Review of an antibody Fv against a Mycoplasma helix-turn-helix protein

The starting design was an antibody Fv set against a sigma factor-like helix-turn-helix DNA-binding protein from an unclassified Mycoplasma, possibly just one domain of it. No binding measurements entered this review; every structure and outcome was computed.

Target sequence: MKKNPLNEREKWLVYYDRYEHFLTQAQKQTFHLYYLEDLTLQEVADVLATTRQAVSDTLKKARQKLSSVAAKLRG

Starting design: VH: QVQLVQSGAEVKKPGSSVKVSCKASGYTFSLNPAHWVRQAPGQGLEWMGWIIAINGRTQYNEKFKGRVTITADKSTSTAYMELSSLRSEDTAVYYCARFGGRRGYWGQGTTVTVSS VL: DIQMTQSPSSLSASVGDRVTITCKASQNVDSDLAWYQQKPGKAPKSLISSATSLDSGVPSRFSGSGSGTDFTLTISSLQPEDFATYFCQQDYSSPTTFGQGTKVEIK

In silico complex, binder last:
């Protein structure tokens, strides 16, 4: 049996499906628009009435949190 | 699957207005900007503006700001573009689009012909 | 606004040729660059997103490269069905903007 490794986007979606409850509301909202709704960074910024940089920063924090939780729970 | 279905072709006289509709399906319409882009015969693509239906925010290309109005109806997942004070140079195919980060989707286009 | 400039404006090539189309942004767009194919009388069709990601159902002879300001669409072996106009689009900064298009004529 052969499994393809998850690409980076798929990894984040798997982590989000499992661990989103550890994210702040702002982090969930931003992550959802970018990864689930598949908006560009600028489009997310437009929806949230903020800047591209603020969106990028929030996504970085969300991904860091998901990675940290995933590492701890895998042991 | 994502679909954008536009209203039919229009023939208009100079000075009048046209309103084109774009019904979306297969994605969360209210959260995704709905864009309008036109293309005159033999020319490139010209962005006109967008609307975000959940909050009603719009941005317009300054070239059209005084003449274009973009609206949306969340309950029917339909975006509208109205262009007023039509001129012969407004003869073009008008597209609605959802661009997104991984794939852009376009309506089939609506031909608007402005002639006397 | 970010200006997108394509080269060449048009080209003629034979079936089997490698075709290269470039797109230059007036300022950094990271990898927020898409390529579209448009045939006469049809809406643009998505080919490549995020500068390099081939869209589903697009033949593997199409590829994209670049980041920042300089981007390239390559057709490794031109086929008769590739007669079309090709557009790049940046969505890094609002408003989104398009290249002027490159018309590819076969023979």
């Amino acid at each position: 049996m052969k499994k393809n490794p998850l690409n980076e986007r798929e990894k984040w979606l798997v982590y989000y499906d499992r661990y989103e409850h550890f994210l702040t509301q702002a982090q969930k909202q931003t992550f959802h628009l970018y990864y689930l709704e598949d908006l560009t960074l600028q489009e997310v910024a437009d929806v949230l009435a903020t800047t591209r940089q603020a969106v990028s920063d929030t996504l970085k924090k969300a991904r860091q949190k998901l990675s940290s939780v995933a590492a701890k729970l895998r042991g | 699957q994502v679909q954008l279905v536009q209203s039919g072709a229009e023939v208009k006289k100079p000075g009048s207005s046209v309103k084109v509709s774009c019904k979306a399906s297969g994605y969360t319409f209210s959260l995704n900007p709905a864009h309008w882009v036109r293309q005159a015969p033999g020319q490139g693509l010209e962005w006109m503006g967008w609307i975000i239906a959940i909050n009603g925010r719009t941005q317009y290309n300054e070239k059209f700001k005084g003449r274009v109005t973009i609206t949306a109806d969340k309950s029917t997942s339909t975006a509208y573009m109205e262009l007023s004070s039509l001129r012969s140079e407004d003869t073009a195919v008008y597209y609605c689009a959802r661009f997104g980060g991984r794939r852009g989707y376009w309506g089939q286009g609506t031909t608007v012909t402005v002639s006397s | 606004d970010i200006q997108m400039t394509q080269s060449p404006s048009s080209l003629s090539a034979s079936v089997g040729d490698r075709v290269t189309i470039t797109c230059k942004a007036s300022q950094n767009v990271d990898s927020d660059l898409a390529w579209y194919q448009q045939k006469p009388g049809k809406a643009p069709k998505s080919l490549i997103s995020s500068a390099t990601s081939l869209d589903s159902g697009v033949p593997s002879r199409f590829s994209g490269s670049g980041s920042g300001t300089d981007f390239t669409l390559t057709i490794s072996s031109l086929q008769p069905e590739d007669f079309a106009t090709y557009f790049c689009q940046q969505d890094y900064s609002s408003p989104t903007t398009f290249g002027q298009g490159t018309k590819v004529e076969i023979k």

Numbering is sequential along each chain. Binder residues are marked VH or VL, and unmarked residues belong to the target.

The Fv sat mainly on two helical stretches and the loop joining them, D38 to T40. In CDR-H1, VH T28 and VH N32 hydrogen-bonded to E37. CDR-H2 covered D46, V47 and A49, while CDR-H3 made hydrogen bonds with E37, D38 and E43. VL D30 and VL D32 formed salt bridges with R52, and CDR-L3 met T40, Q42 and R52. Each design below was compared with the baseline, meaning the best design up to that point.

Design 1. With VH N32D, predicted binding weakened sharply. The asparagine had hydrogen-bonded to E37 and packed against L39. The variant could not be placed reliably, but aspartate has the same shape with a negative charge and no side-chain donor, so it probably turned a hydrogen bond with E37 into repulsion.

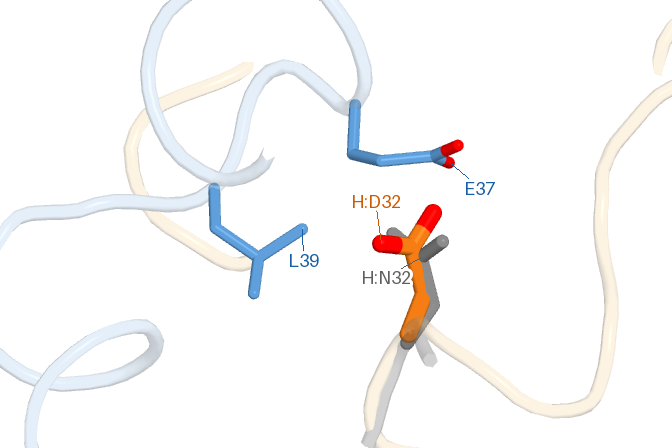
VH N32D laid onto the baseline pose near E37 and L39, with the old side chain gray, the new one orange and target residues blue. These views use one predicted model apiece and draw its polar contacts as dashes; only those that persist from model to model count as bonds in the text.

Design 2. VH R102P likely disfavored complex formation, and strongly. The arginine had rested against D38 and the like-charged R9, with a backbone hydrogen bond to D38. No dependable pose emerged for the variant. Proline removes both the long positive side chain and the backbone NH, and it may also have distorted CDR-H3.

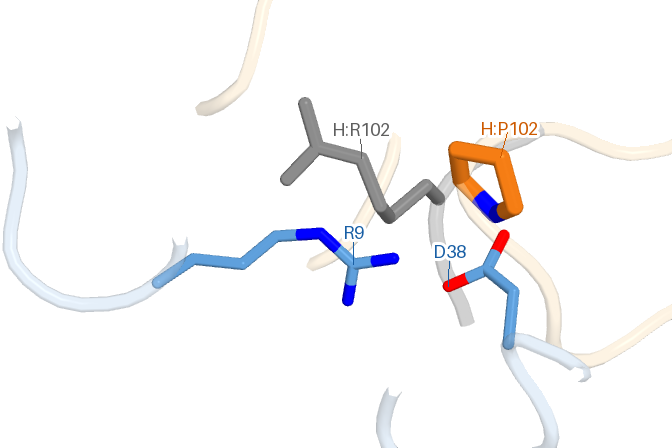
VH R102P laid onto the baseline pose, with R9 and D38.

Design 3. Given VH R103K, the variant was expected to roughly equal the baseline in binding. Arginine and lysine both only grazed D38, so this mild swap at the edge of the interface had little to disturb. The baseline kept its arginine.

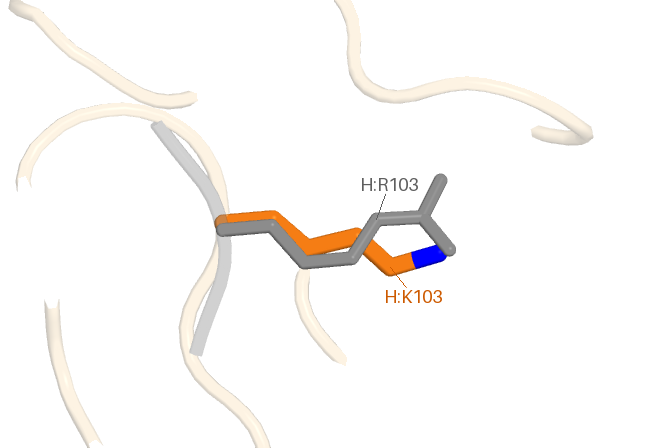
VH R103K, with no target residue near enough to draw.

Design 4. Once the binder took on VH G100Y, its modelled engagement with the target was severely impaired. The glycine had hydrogen-bonded to E43 through its backbone. The variant's placement was uncertain; a large ring may not have fitted where the loop ran so close to the target.

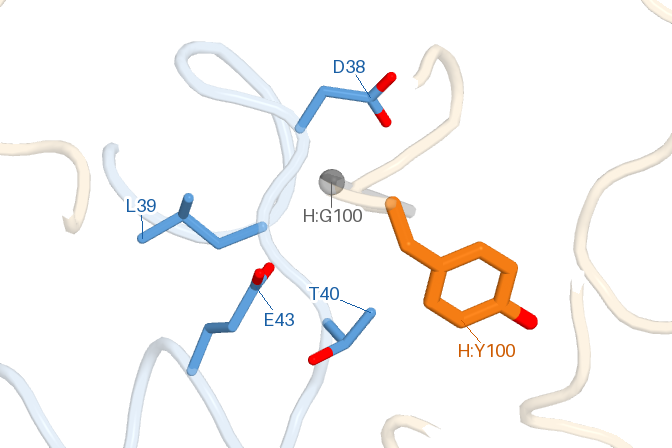
VH G100Y with D38, L39, T40 and E43.

Design 5. The predicted affinity of the VL Y92E variant came out far behind the baseline. The tyrosine had packed against R52 and hydrogen-bonded to it through the backbone. Glutamate offered an opposite charge, yet gave no trustworthy pose. Losing the broad ring, which can stack against an arginine, was a plausible cause.

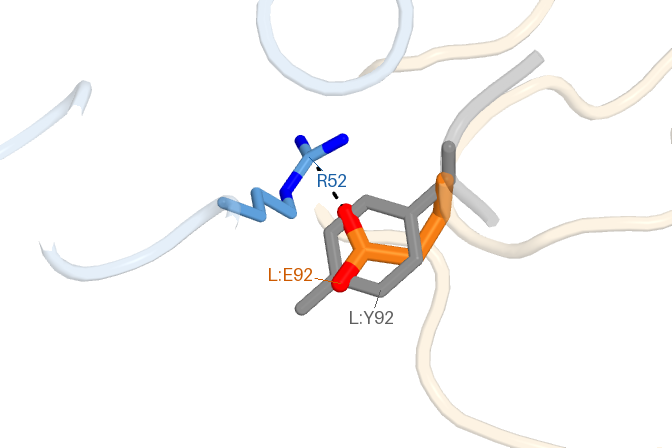
VL Y92E beside R52.

Design 6. With VL Y92V, computed binding weakened, and again the pose was unsettled. Valine is hydrophobic and uncharged, but short and branched. The result suggested that hydrophobicity alone could not replace the reach and flat face that tyrosine presented to R52.

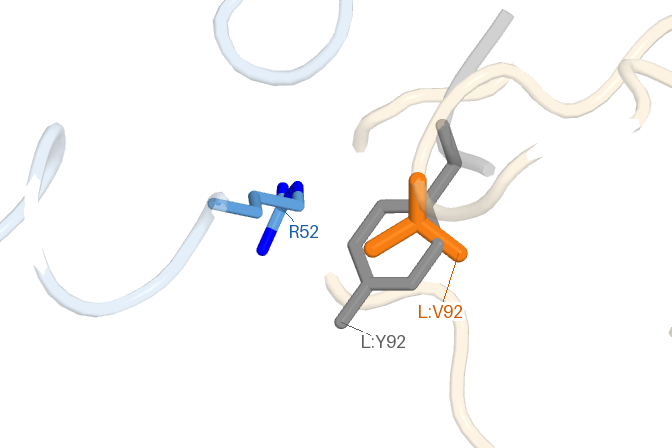
VL Y92V beside R52.

Design 7. VH R102K likely disfavored complex formation. Lysine retained the charge and backbone NH that proline had lacked, and the setback was smaller, though the variant still had no reliable placement. Arginine's flat guanidinium group probably suited the space by R9 and D38 in a way that charge alone did not.

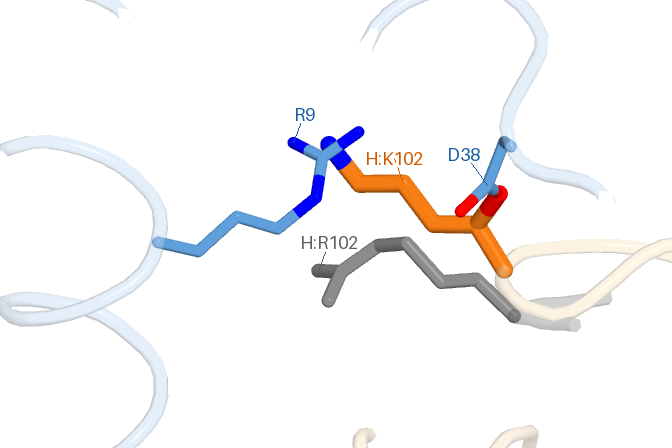
VH R102K with R9 and D38.

Design 8. Given VH T28Y, the variant was expected to fall far short of the baseline in binding. Threonine had hydrogen-bonded to E37. Tyrosine also carries a hydroxyl, but much farther from the backbone, and it may have overshot that partner. The pose was too uncertain to check this.

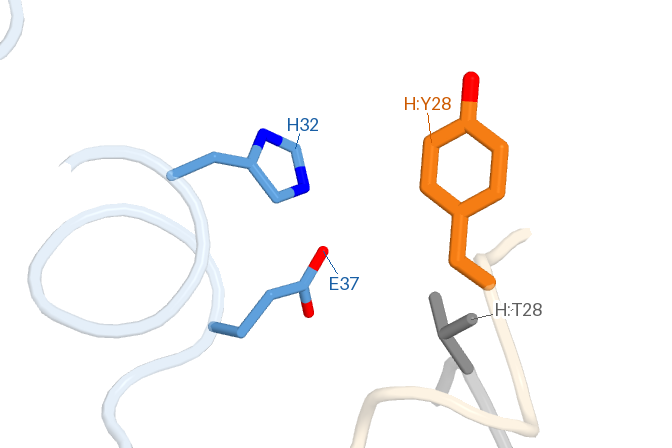
VH T28Y with H32 and E37.

Design 9. When the binder took on VH H35Y, its predicted engagement with the target was enhanced. Histidine had hardly reached E43, whereas tyrosine packed against it and formed a hydrogen bond. The extra length apparently brought a donor within range of the carboxylate. This design became the baseline.

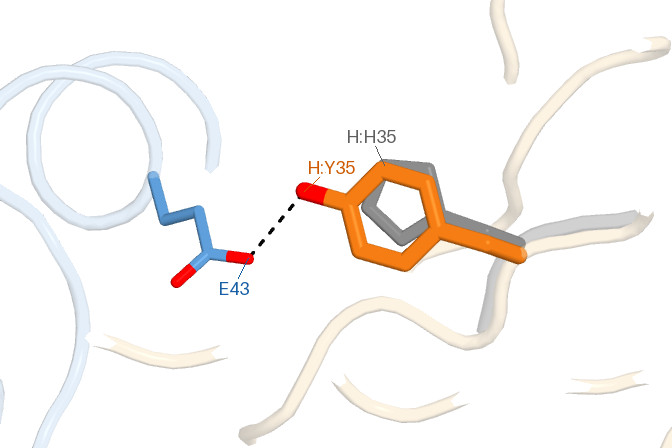
VH H35Y beside E43.

Design 10. The modelled affinity of the VH T28K variant came out behind the new baseline. Lysine replaced threonine's hydrogen bond to E37 with a salt bridge and packing, while a hydrogen bond the baseline made from VL S94 to D46 disappeared. The contacts did not clearly explain the decline. Together with the tyrosine result, it suggested a preference for a short polar side chain here.

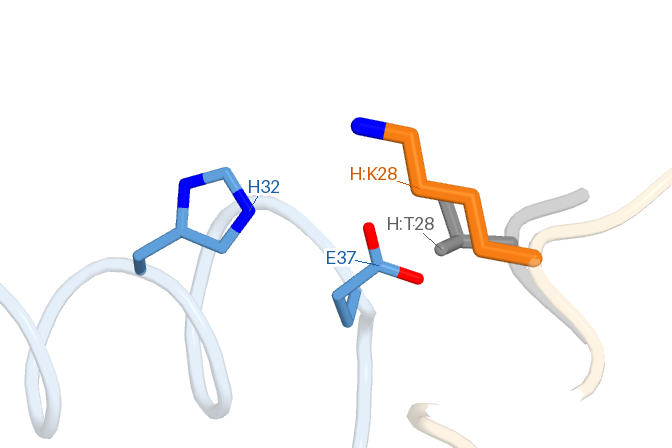
VH T28K with H32 and E37.

Design 11. With VL Y92E, now on the baseline carrying VH Y35, predicted binding weakened sharply. This time the contacts were readable: glutamate kept the backbone hydrogen bond and packing with R52 and added a salt bridge, while the VL S94 bond to D46 was lost. R52 already had two acidic partners, VL D30 and VL D32, so a third may have crowded negative charge together without making up for the ring.

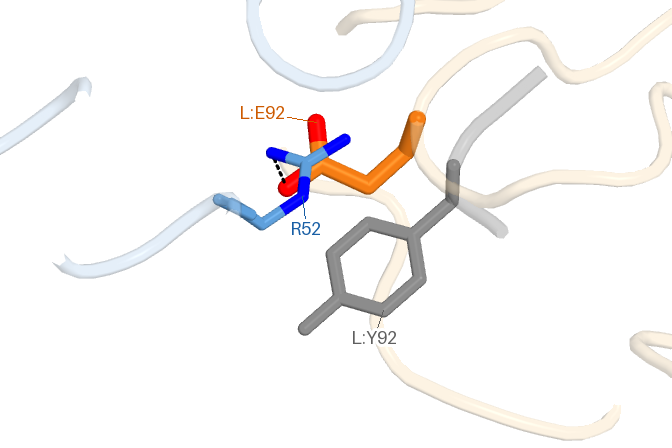
VL Y92E beside R52.

Design 12. VH R103G likely left complex formation about unaffected. The faint contact with D38 vanished, as did the neighboring backbone hydrogen bond from VH R102 to D38. Since both lysine and glycine were tolerated, the side chain at VH 103 appeared to contribute little. The swap was not kept.

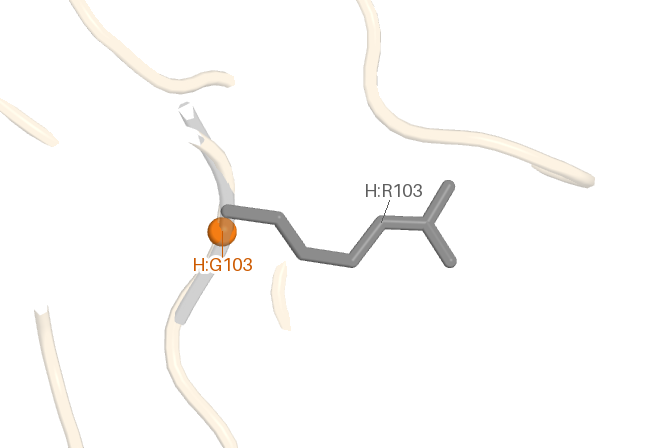
VH R103G, with no target residue near enough to draw.

Design 13. Given VH G101Q, the variant was expected to surpass the baseline in binding. Glycine had offered only a backbone-to-backbone hydrogen bond with D38. Glutamine preserved it, hydrogen-bonded to the backbones of Y34 and L39, and packed against Y34, D38, L39 and T40. Its neutral amide, both donor and acceptor, was well suited to exposed backbone. These gains apparently outweighed the loss of two hydrogen bonds, VH G100 to E43 and VL S94 to D46. The swap joined VH H35Y in the baseline.

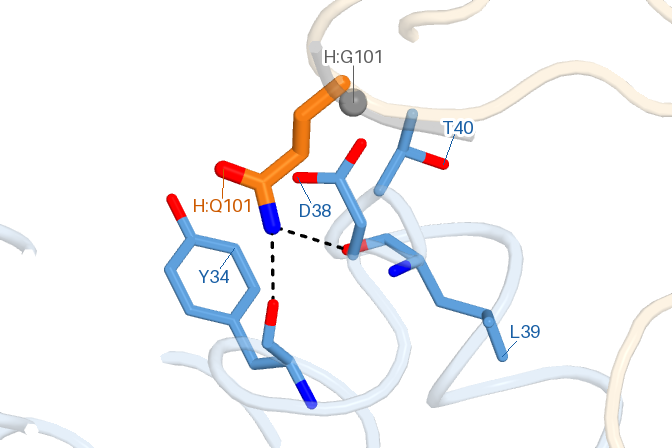
VH G101Q with Y34, D38, L39 and T40.

Design 14. After the binder took on VH I52L, its computed engagement with the target was impaired. Isoleucine had packed on D46 and V47, but leucine reached only V47. VH N55 lost its hydrogen bond to the V47 backbone, VH P33 shifted its packing from E43 to V47, and VL D91 regained a hydrogen bond to T40. Moving the side-chain branch probably unsettled the fit of CDR-H2.

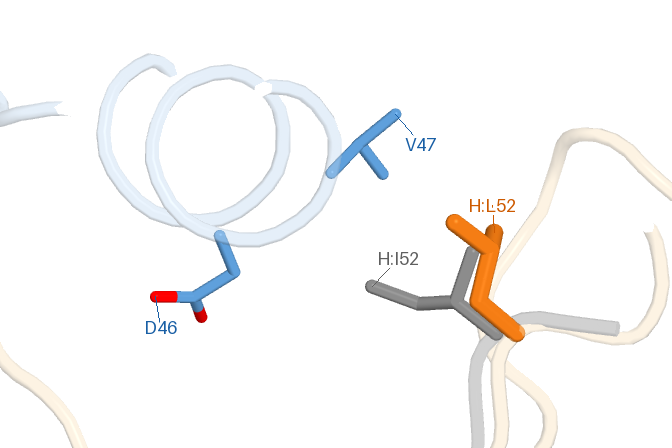
VH I52L with D46 and V47.

Design 15. The predicted affinity of the VL D91L variant came out ahead of the baseline. Aspartate had packed on T40, while leucine only brushed T40 and Q42, so added contact did not account for the gain. The aspartate had lain near E43 in the starting design, and removing a negative charge from this acidic neighborhood may have helped. The swap was carried forward.

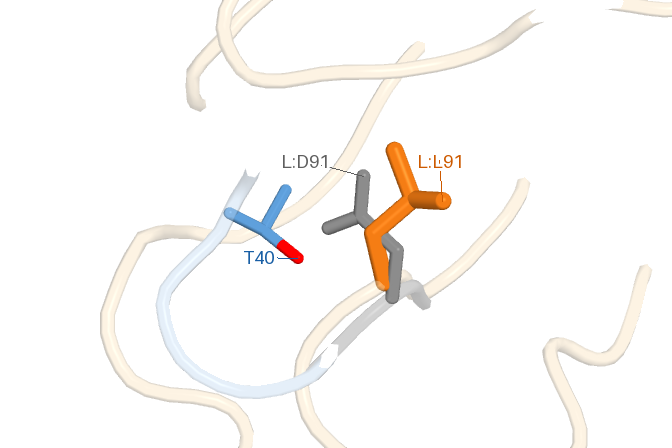
VL D91L beside T40.

Design 16. With VH Q101F, modelled binding weakened. Phenylalanine kept the backbone bond with D38 and packed on R9 and D38, but gave up glutamine's hydrogen bonds to Y34 and L39 and its packing on Y34, L39 and T40. VH R102 also lost its backbone bond to D38. The site seemed to reward the amide's hydrogen bonding over bulk.

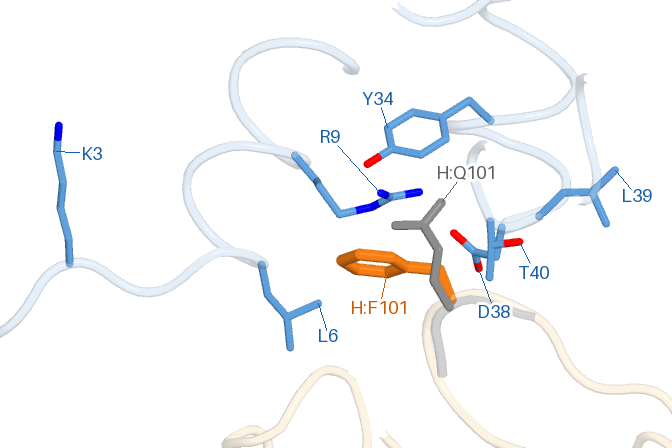
VH Q101F with nearby target residues, including R9, Y34, D38, L39 and T40.

Design 17. VH G100Y, repeated on the current baseline, likely disfavored complex formation to a large degree. The glycine now only skimmed D38, L39, T40 and E43, and tyrosine once more gave no reliable pose. With the hydrogen bond to E43 already gone, lack of room or a need for glycine's flexibility became the likelier explanation.

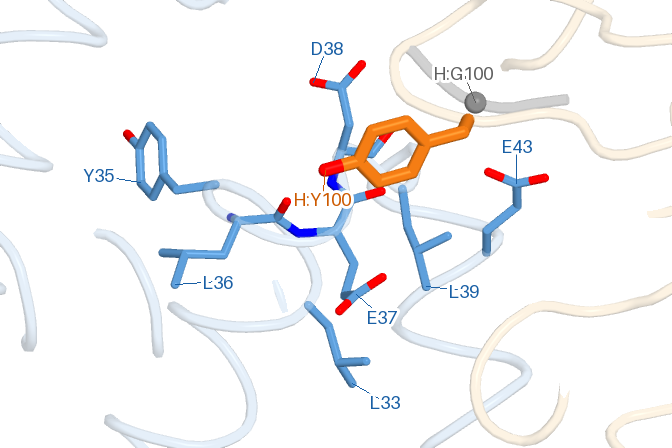
VH G100Y laid onto the baseline pose, with target residues including E37, D38, L39 and E43.

Design 18. Given VL L33F, the variant was expected to bind about as well as the baseline. Neither side chain made lasting contact with the target, so the larger ring had no evident route to affect the interface. The baseline was unchanged.

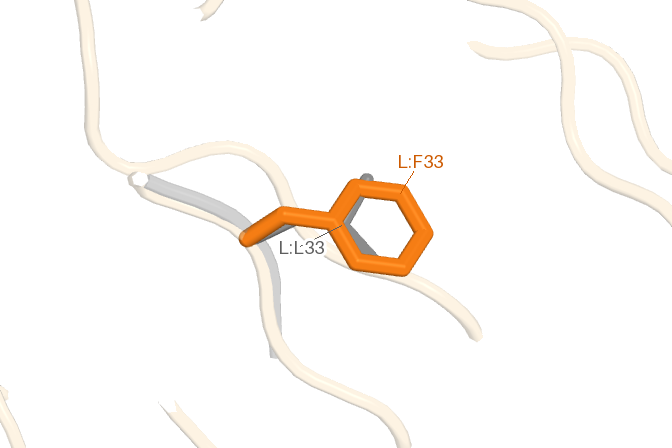
VL L33F, with no target residue near enough to draw.

The best design overall was design 15, combining VH H35Y, VH G101Q and VL D91L. It was predicted to bind far better than the start, with a confidently modelled interface in which VH R102 also formed a salt bridge with D38.

Final design: VH: QVQLVQSGAEVKKPGSSVKVSCKASGYTFSLNPAYWVRQAPGQGLEWMGWIIAINGRTQYNEKFKGRVTITADKSTSTAYMELSSLRSEDTAVYYCARFGQRRGYWGQGTTVTVSS VL: DIQMTQSPSSLSASVGDRVTITCKASQNVDSDLAWYQQKPGKAPKSLISSATSLDSGVPSRFSGSGSGTDFTLTISSLQPEDFATYFCQQLYSSPTTFGQGTKVEIK

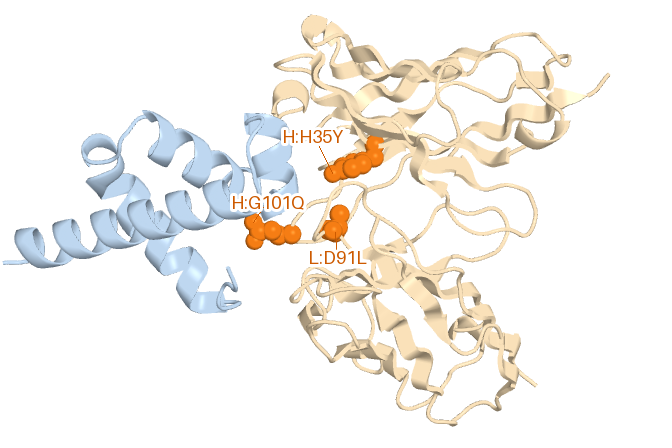
The whole final complex, with the target pale blue, the binder pale orange and the side chains that differ from the start as orange spheres.

For this largely acidic site, the predictions favored hydrogen-bond donors of the right length: threonine at VH 28 and asparagine at VH 32 for E37, tyrosine at VH 35 for E43, and glutamine at VH 101 for the backbone of Y34 and L39. They also favored glycine at VH 100, arginine at VH 102 beside D38, and isoleucine at VH 52 over D46 and V47. At R52 they preferred the tyrosine ring at VL 92, alongside the untested salt bridges from VL D30 and VL D32. VH 103 and VL 33 tolerated the swaps tried.

The predictions argued against acidic side chains at VH 32, VL 91 and VL 92, long ones at VH 28, and aromatic rings at VH 100 or in place of VH Q101. Even conservative swaps at VH 52 and VH 102 were disfavored, and new salt bridges at VH 28 and VL 92 did not compensate for replacing the side chains already there.